# A nanobody against an archaeal pyrrolidone-carboxylate peptidase

Target, pyrrolidone-carboxylate peptidase: MKVILLTGFEPFGGSHINPSIEACKPLDGKEYNGYKVKVVEIPLRFDEVRSRLIKAIEVTKPSAVLSTGQAGSSMIRLERVAINVADARIAYNCGKHPVDEPIVEGGPVAYFSNLPLRNMLAAIEEEKIPVAISNSAGTFGCNHIFYDLMHYLKESDLRVPGGFIHVPSLPEQVMKKKGPSMSLGQIVKALDTAVKIIAESL

Starting nanobody, numbered sequentially along the chain: EVQLQESGGGLVQAGGSLRLSCAASGSTSGINLMGWYRQAPGKQREVVAVIDSDGIAAYVDSVKGRFTISRDNAKNTVYLQMNSLKPEDTAVYYCNVLIFGARLRNEWGKGTLVTVSS

A model of the two together, with the target as the first chain:
Amino acid sequence: MKVILLTGFEPFGGSHINPSIEACKPLDGKEYNGYKVKVVEIPLRFDEVRSRLIKAIEVTKPSAVLSTGQAGSSMIRLERVAINVADARIAYNCGKHPVDEPIVEGGPVAYFSNLPLRNMLAAIEEEKIPVAISNSAGTFGCNHIFYDLMHYLKESDLRVPGGFIHVPSLPEQVMKKKGPSMSLGQIVKALDTAVKIIAESL
Amino acid sequence: EVQLQESGGGLVQAGGSLRLSCAASGSTSGINLMGWYRQAPGKQREVVAVIDSDGIAAYVDSVKGRFTISRDNAKNTVYLQMNSLKPEDTAVYYCNVLIFGARLRNEWGKGTLVTVSS
């Protein structure tokens, strides 16, 4: 059975939960158009993100890769572009604190997602879930994995589509700070819809 | 350039064990992953196990619980302990290193034959 690799991040920054991995988990093992989803959790550590992603790809041999992460937004964000910049507001867990540095020394300045973003957007909108195409994934862990993903796929000549979706915080994560959120059920439905569109495009 | 030398292959009865070893030499800075792949006669090369510099491993499902990959970073050496061997494990086993940079480089050993007789 051919595989679609779906990744989410482990909890970070004192949080006990990360909506990206939690929304991925219900999809693990599901089948879409002859493709089976494999979910992998990625640590949010500068020196581990790359190796954990590459291991997952090498072992699962996926036909497509969708990475996910949390953002402080009320919408599902379909990320168009990863940029070759590590500019962290705080140090990573490993103590590394990149400021305006390349993610890959000598690598391209940017990579576009090659997932079917417009079809994904339309399908998620049909489910009445707030969604937009985003033109910046930031310069911290989420952009980092997105850039490493696209660089690896391109340099390996795998012809495997890849991209990144930011998902909102869960309501329980924003009780004190009163920030934007989306229910886990809606996030799961958005990812389910996204994976369906990806599988149909393969 | 990185040079890879495998050893430890051979003939073994089903249910037996072998330990493969691969030493990396040359320009070994920048090695991201080390791993073992195998190619059976008439088949494509497939992954068996990979391990990062922190010692975290991943395995293909067909070898989980039977094979253990490990690495010695000081010696730039990766090992594959193969237990409970089956005839379908018969293949040429290749060592691989991945160097992640502006250009991605995969370096391969020459391979070591493992034959598992029934």

All structures and binding effects here are computed predictions, not measurements.

## The CDR loops and the target's helices

Is it correct to say that V50G outperforms the reference (the best design so far, initially the starting nanobody)? No, it is predicted to bind far worse. V50 in CDR2 rests against target K55, and with glycine no reliable complex emerges. Removing the side chain probably leaves a gap that nothing in this background makes up for.

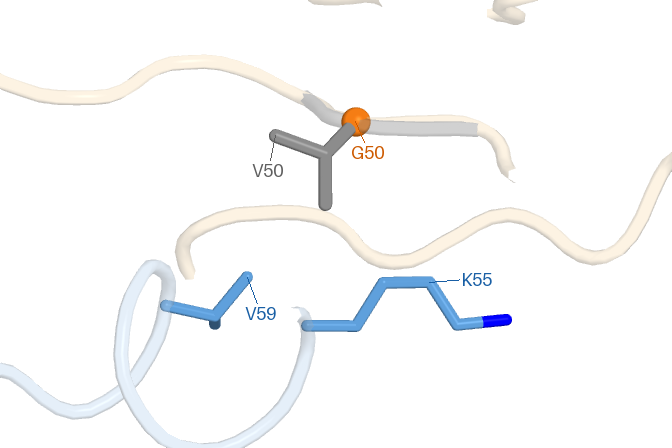
V50G overlaid on the reference pose near target K55 and V59, with the old side chain in gray, the new in orange and target residues in blue. Dashes in these pictures mark polar contacts in a single prediction; the text goes by what most predictions agree on, which may be fewer bonds.

Does L104F outperform the reference? No, predicted binding is much poorer. L104 in CDR3 lies against target Y152, E155 and S156, and its backbone hydrogen-bonds to E155. The mutant has no dependable placement, perhaps because a rigid ring fits badly where leucine sits.

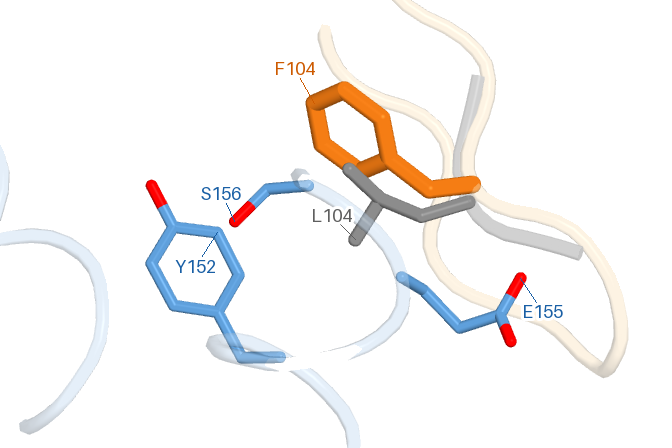
L104F beside target Y152, E155 and S156.

Which way does R103W move binding? Sharply downward, in the prediction. R103 in CDR3 forms a salt bridge with target E155, and the mutant fails to dock convincingly. Tryptophan cannot pair with a carboxylate as arginine does, which is a likely cause.

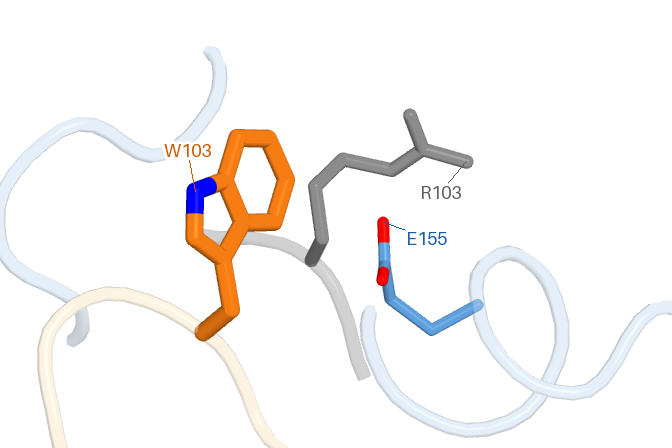
R103W beside target E155.

Is it correct that combining L33V, D54Y, L98R and R103Y beats the reference? No, predicted binding falls far short, and the placement is uncertain. In the reference, L33 (CDR1) touches target I54 and K55, L98 (CDR3) touches target I54, and D54 (CDR2) sits near the like-charged target E48. The mutant gives up R103's salt bridge and puts a charge where L98 made a nonpolar contact. Either could hurt, but no substitution can be singled out.

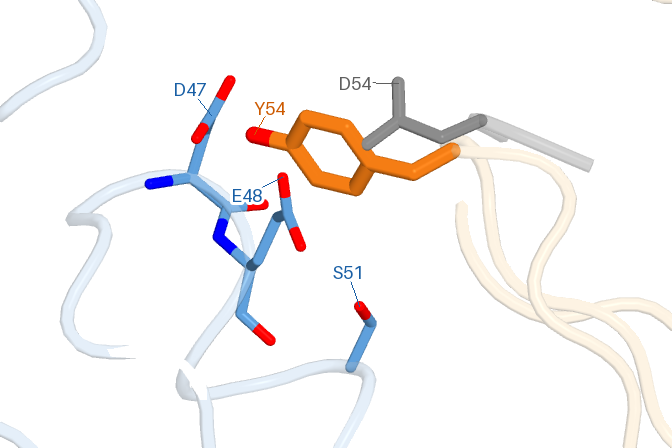
D54Y overlaid on the reference pose near target D47, E48 and S51.

Does A102K outperform the reference? No, it is expected to bind far worse. A102 in CDR3 nestles against G106 in a target loop, and lysine leaves the complex poorly defined. A long, charged side chain may not fit so close to the target's backbone.

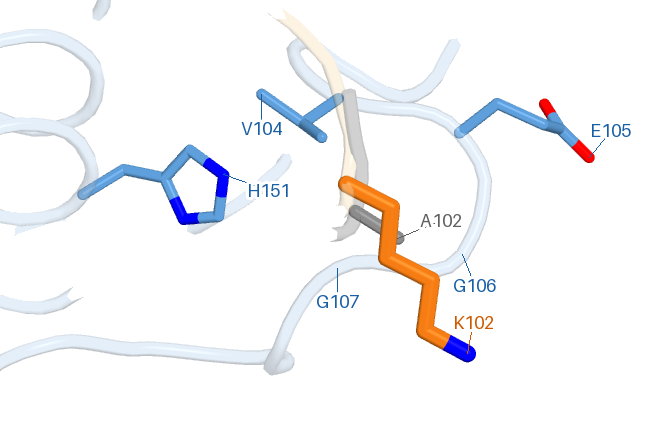
A102K near target V104, E105, G106, G107 and H151.

In which direction does D52N shift binding? Predicted binding drops steeply, with no trustworthy pose. D52 in CDR2 forms a salt bridge with target K55, and asparagine keeps the shape without the charge. That loss may matter in this background, though it does not show that a charge is always required.

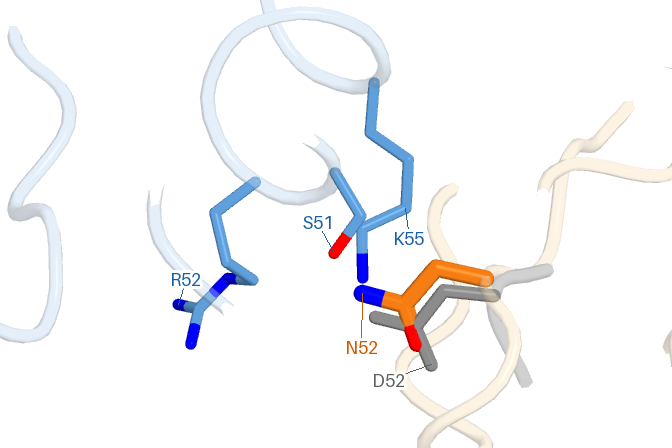
D52N overlaid on the reference pose near target S51, R52 and K55.

## The aromatic pocket and the CDR2 edge

Is it correct that F100W outperforms the reference? Yes, predicted binding improves. F100 in CDR3 occupies a pocket formed by target R50, I54, V104, D148, H151 and Y152, and tryptophan touches the same residues. Its larger ring system probably fills the space more completely. Although binder L104 loses contact with target S156, F100W is carried into the new reference.

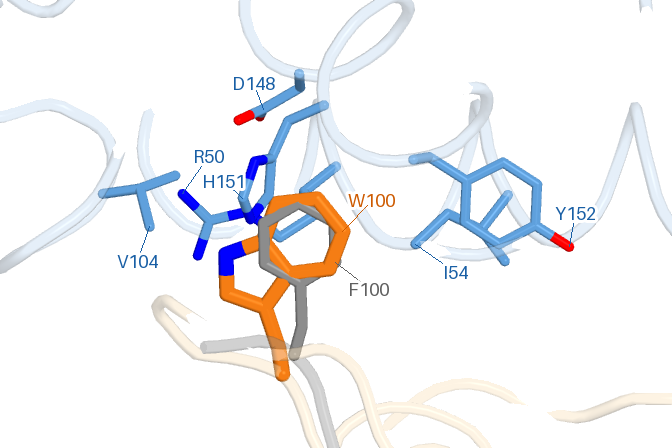
F100W among target R50, I54, V104, D148, H151 and Y152.

Does D52H outperform this reference? No, it is modelled as far weaker, with no settled binding mode. Binder D52 now forms salt bridges with both target R52 and K55. Histidine cannot replace them, and its ring may be awkward between these basic side chains.

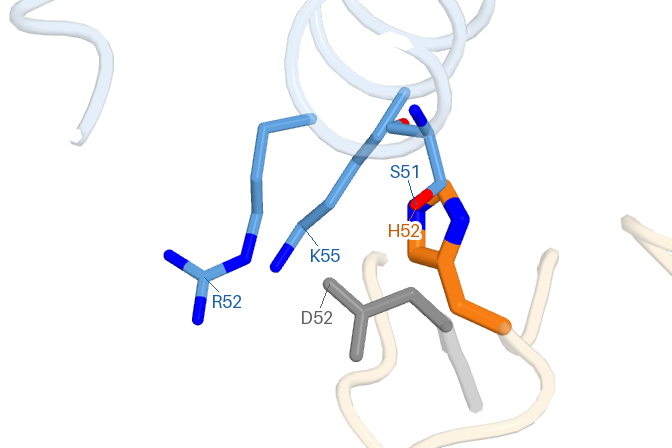
D52H near target S51, R52 and K55.

Which way does I56V move binding? Neither way appreciably, by prediction, so I56 stays. Both residues at this CDR2 position lean on target R52 and make a backbone hydrogen bond to target K55. Isoleucine's extra carbon appears to contribute little.

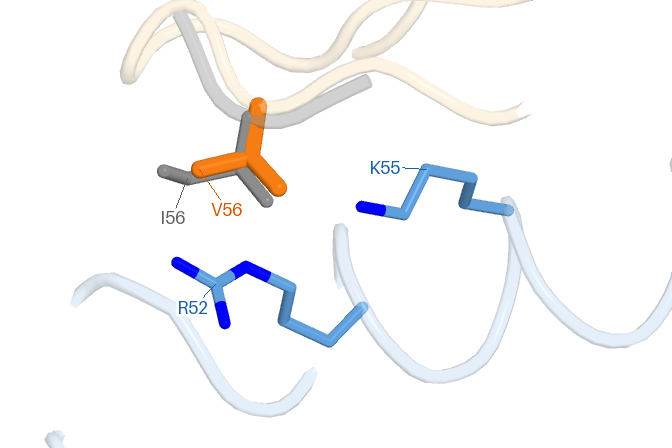
I56V beside target R52 and K55.

Is it correct that Y59E outperforms the reference? No, predicted performance is on par, and Y59 stays. Tyrosine and glutamate at this CDR2 position both merely graze target V59, which probably explains why so different a side chain has so little effect.

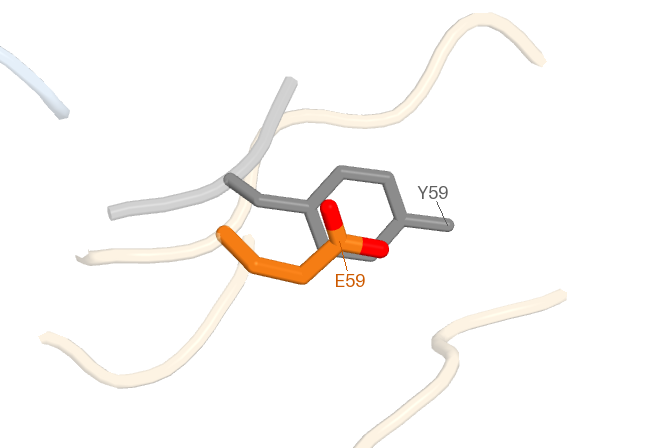
Y59E, with no target residue close enough to be drawn.

Does L104W outperform the reference? No, computed binding is far worse. Binder L104 still contacts target Y152 and E155, with its backbone hydrogen bond to E155, whereas the mutant cannot be placed reliably. Together with L104F, this suggests that aromatic bulk does not suit the site.

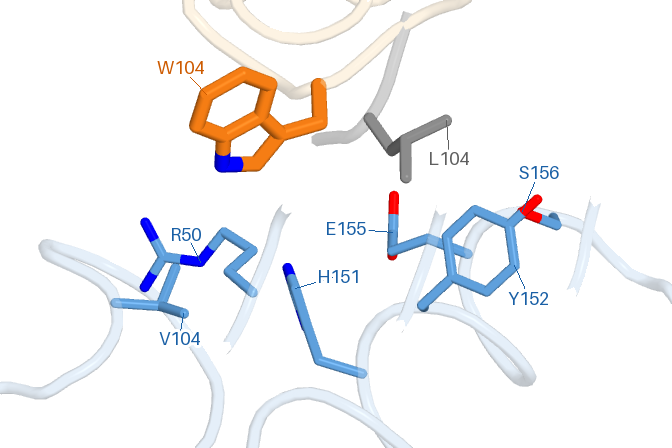
L104W overlaid on the reference pose near target H151, Y152, E155 and S156.

## Around target S51, K55 and E58

In which direction does N106R shift binding? Strongly upward, in the prediction. N106 in CDR3 has no consistent target contact, while arginine forms a salt bridge with target E58 and a hydrogen bond to target Y152. Its reach and positive charge plausibly explain the gain.

Elsewhere, binder D52 gains contact with target S51 but loses its salt bridge to target R52. Binder L33 loosens from target I54, as does binder D54 from target E48. N106R joins F100W in the reference.

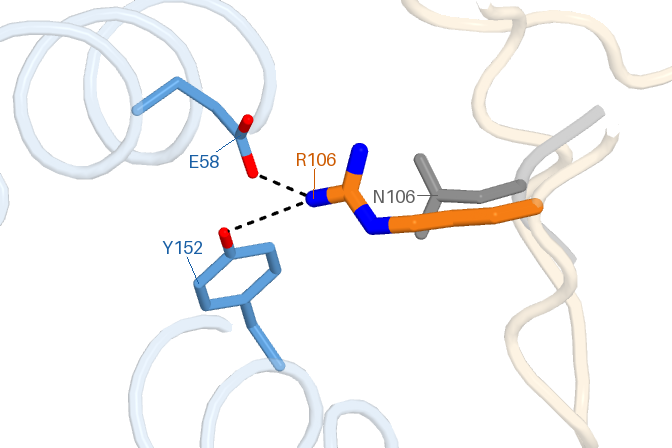
N106R with target E58 and Y152.

Is it correct that S53R outperforms the new reference? No, the two are predicted to bind about equally, and S53 stays. Neither residue at this CDR2 position holds a lasting contact with the target. An added arginine seems to offer little without a partner.

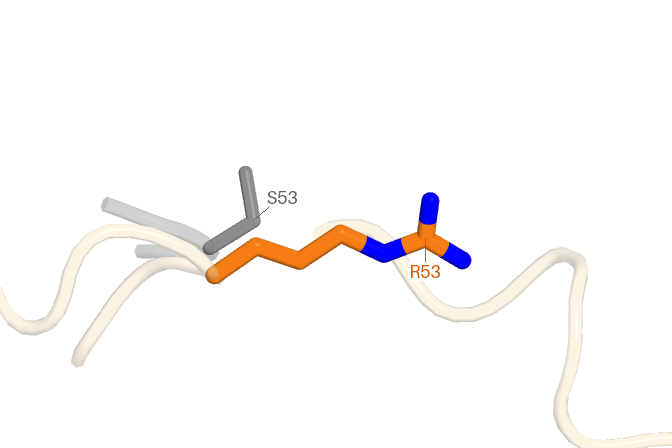
S53R, with no target residue close enough to be drawn.

Does D52P outperform the reference? No, they are expected to perform alike, so D52 stays. Binder D52 touches target S51 and forms a salt bridge with target K55. Proline loses the bridge but lies against both residues, while binder L33 gains contact with target E58 and binder A58 with target V59. This packing may offset the lost charge. The contacts do not fully explain why proline is tolerated when asparagine and histidine, tried in earlier backgrounds, are not.

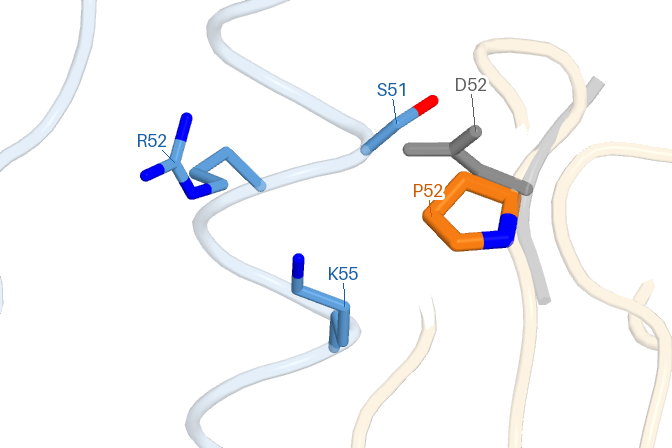
D52P beside target S51, R52 and K55.

## CDR1, CDR2 and CDR3 in combination

Which way do N32T, L33V, V50G and A58D together move binding? Upward: predicted binding improves, and all four are carried forward. In CDR1, N32 only brushes target I54, whereas T32 makes a backbone hydrogen bond to target S51. L33 skims target I54 and E58, whereas V33 sits against target S51, I54 and K55.

In CDR2, G50 gives up most of valine's contact with target K55. D58 keeps alanine's contact with that lysine, adds a salt bridge to it and touches target V59. Binder V47 also reaches target K61, and binder D52 regains its salt bridge with target R52.

No single substitution can take the credit. Since V50G alone is so damaging in the starting design, its effect appears to depend on its surroundings, and the new contacts around target K55 may compensate for it.

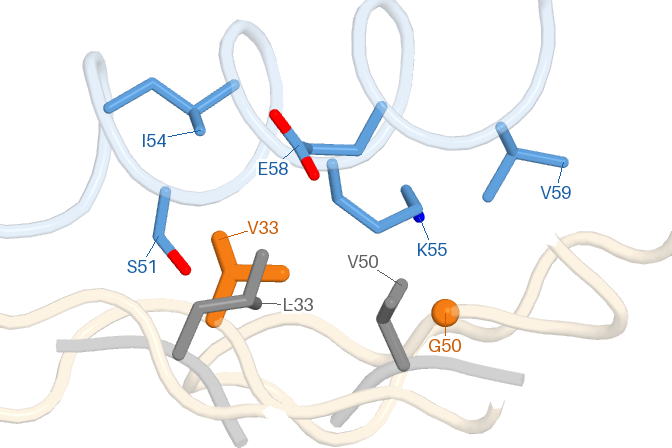
L33V and V50G near target S51, I54, K55, E58 and V59.

Is it correct that combining D52E, D54P, W100L and A102V beats this reference? No, predicted binding is far worse, and no credible complex forms. In the reference, binder D52 pairs with target R52 and K55, and binder D54 with target R45 and R52, despite lying against target E48. Binder W100 fills the pocket, while A102 touches target G106 and makes a backbone hydrogen bond to target H151.

Glutamate lengthens one acid, proline removes the other, leucine probably underfills the pocket, and valine may crowd the target loop. Their separate effects cannot be untangled.

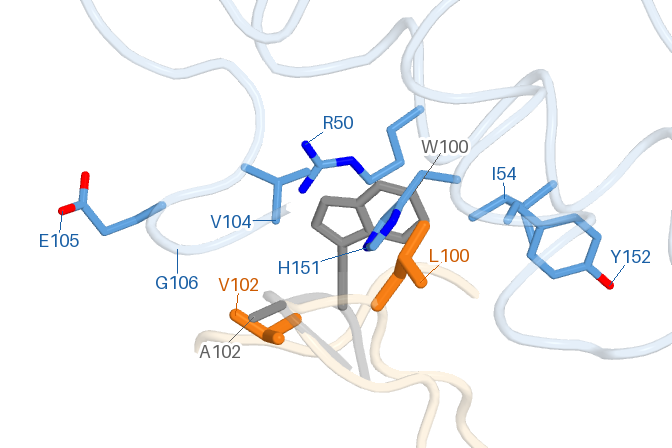
W100L and A102V near target R50, I54, V104, G106, H151 and Y152.

## What this target wants

The best design overall carries N32T, L33V, V50G, A58D, F100W and N106R. It has a confidently modelled interface and is predicted to bind far better than the start.

Its sequence: EVQLQESGGGLVQAGGSLRLSCAASGSTSGITVMGWYRQAPGKQREVVAGIDSDGIADYVDSVKGRFTISRDNAKNTVYLQMNSLKPEDTAVYYCNVLIWGARLRREWGKGTLVTVSS

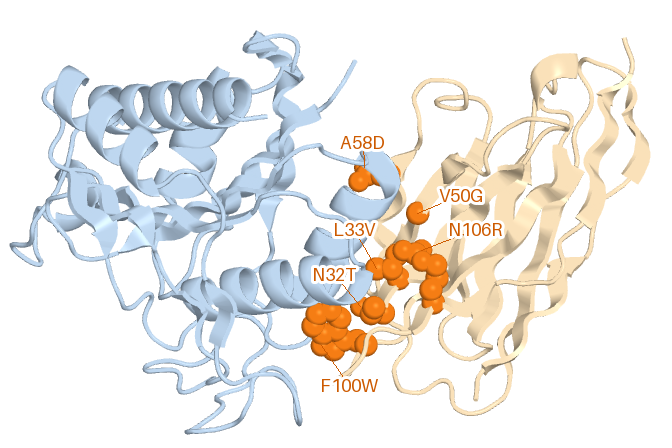
The whole final complex, with the target in pale blue, the binder in pale orange and side chains that differ from the start as orange spheres.

In CDR3, the predictions favor a large aromatic at binder position 100, with tryptophan ahead of phenylalanine, in the pocket lined by target I54, H151 and Y152. They favor arginines at 103 and 106, pairing with target E155 and E58. Small alanine suits 102, and leucine suits 104. Backbone hydrogen bonds from binder G101 and A102 to target H151, and from binder Y37 to target E58, complete this region.

Across CDR1 and CDR2, the favored design meets target R45, R52 and K55 with aspartates at binder positions 52, 54 and 58, although proline at 52 is tolerated in one background. Binder T32, V33 and G50 are supported only as a set with D58. The substitutions tried at binder positions 53, 56 and 59 make little predicted difference.

The predictions argue against aromatics at binder positions 103 and 104, lysine at 102, asparagine or histidine at 52, and glycine at 50 on its own.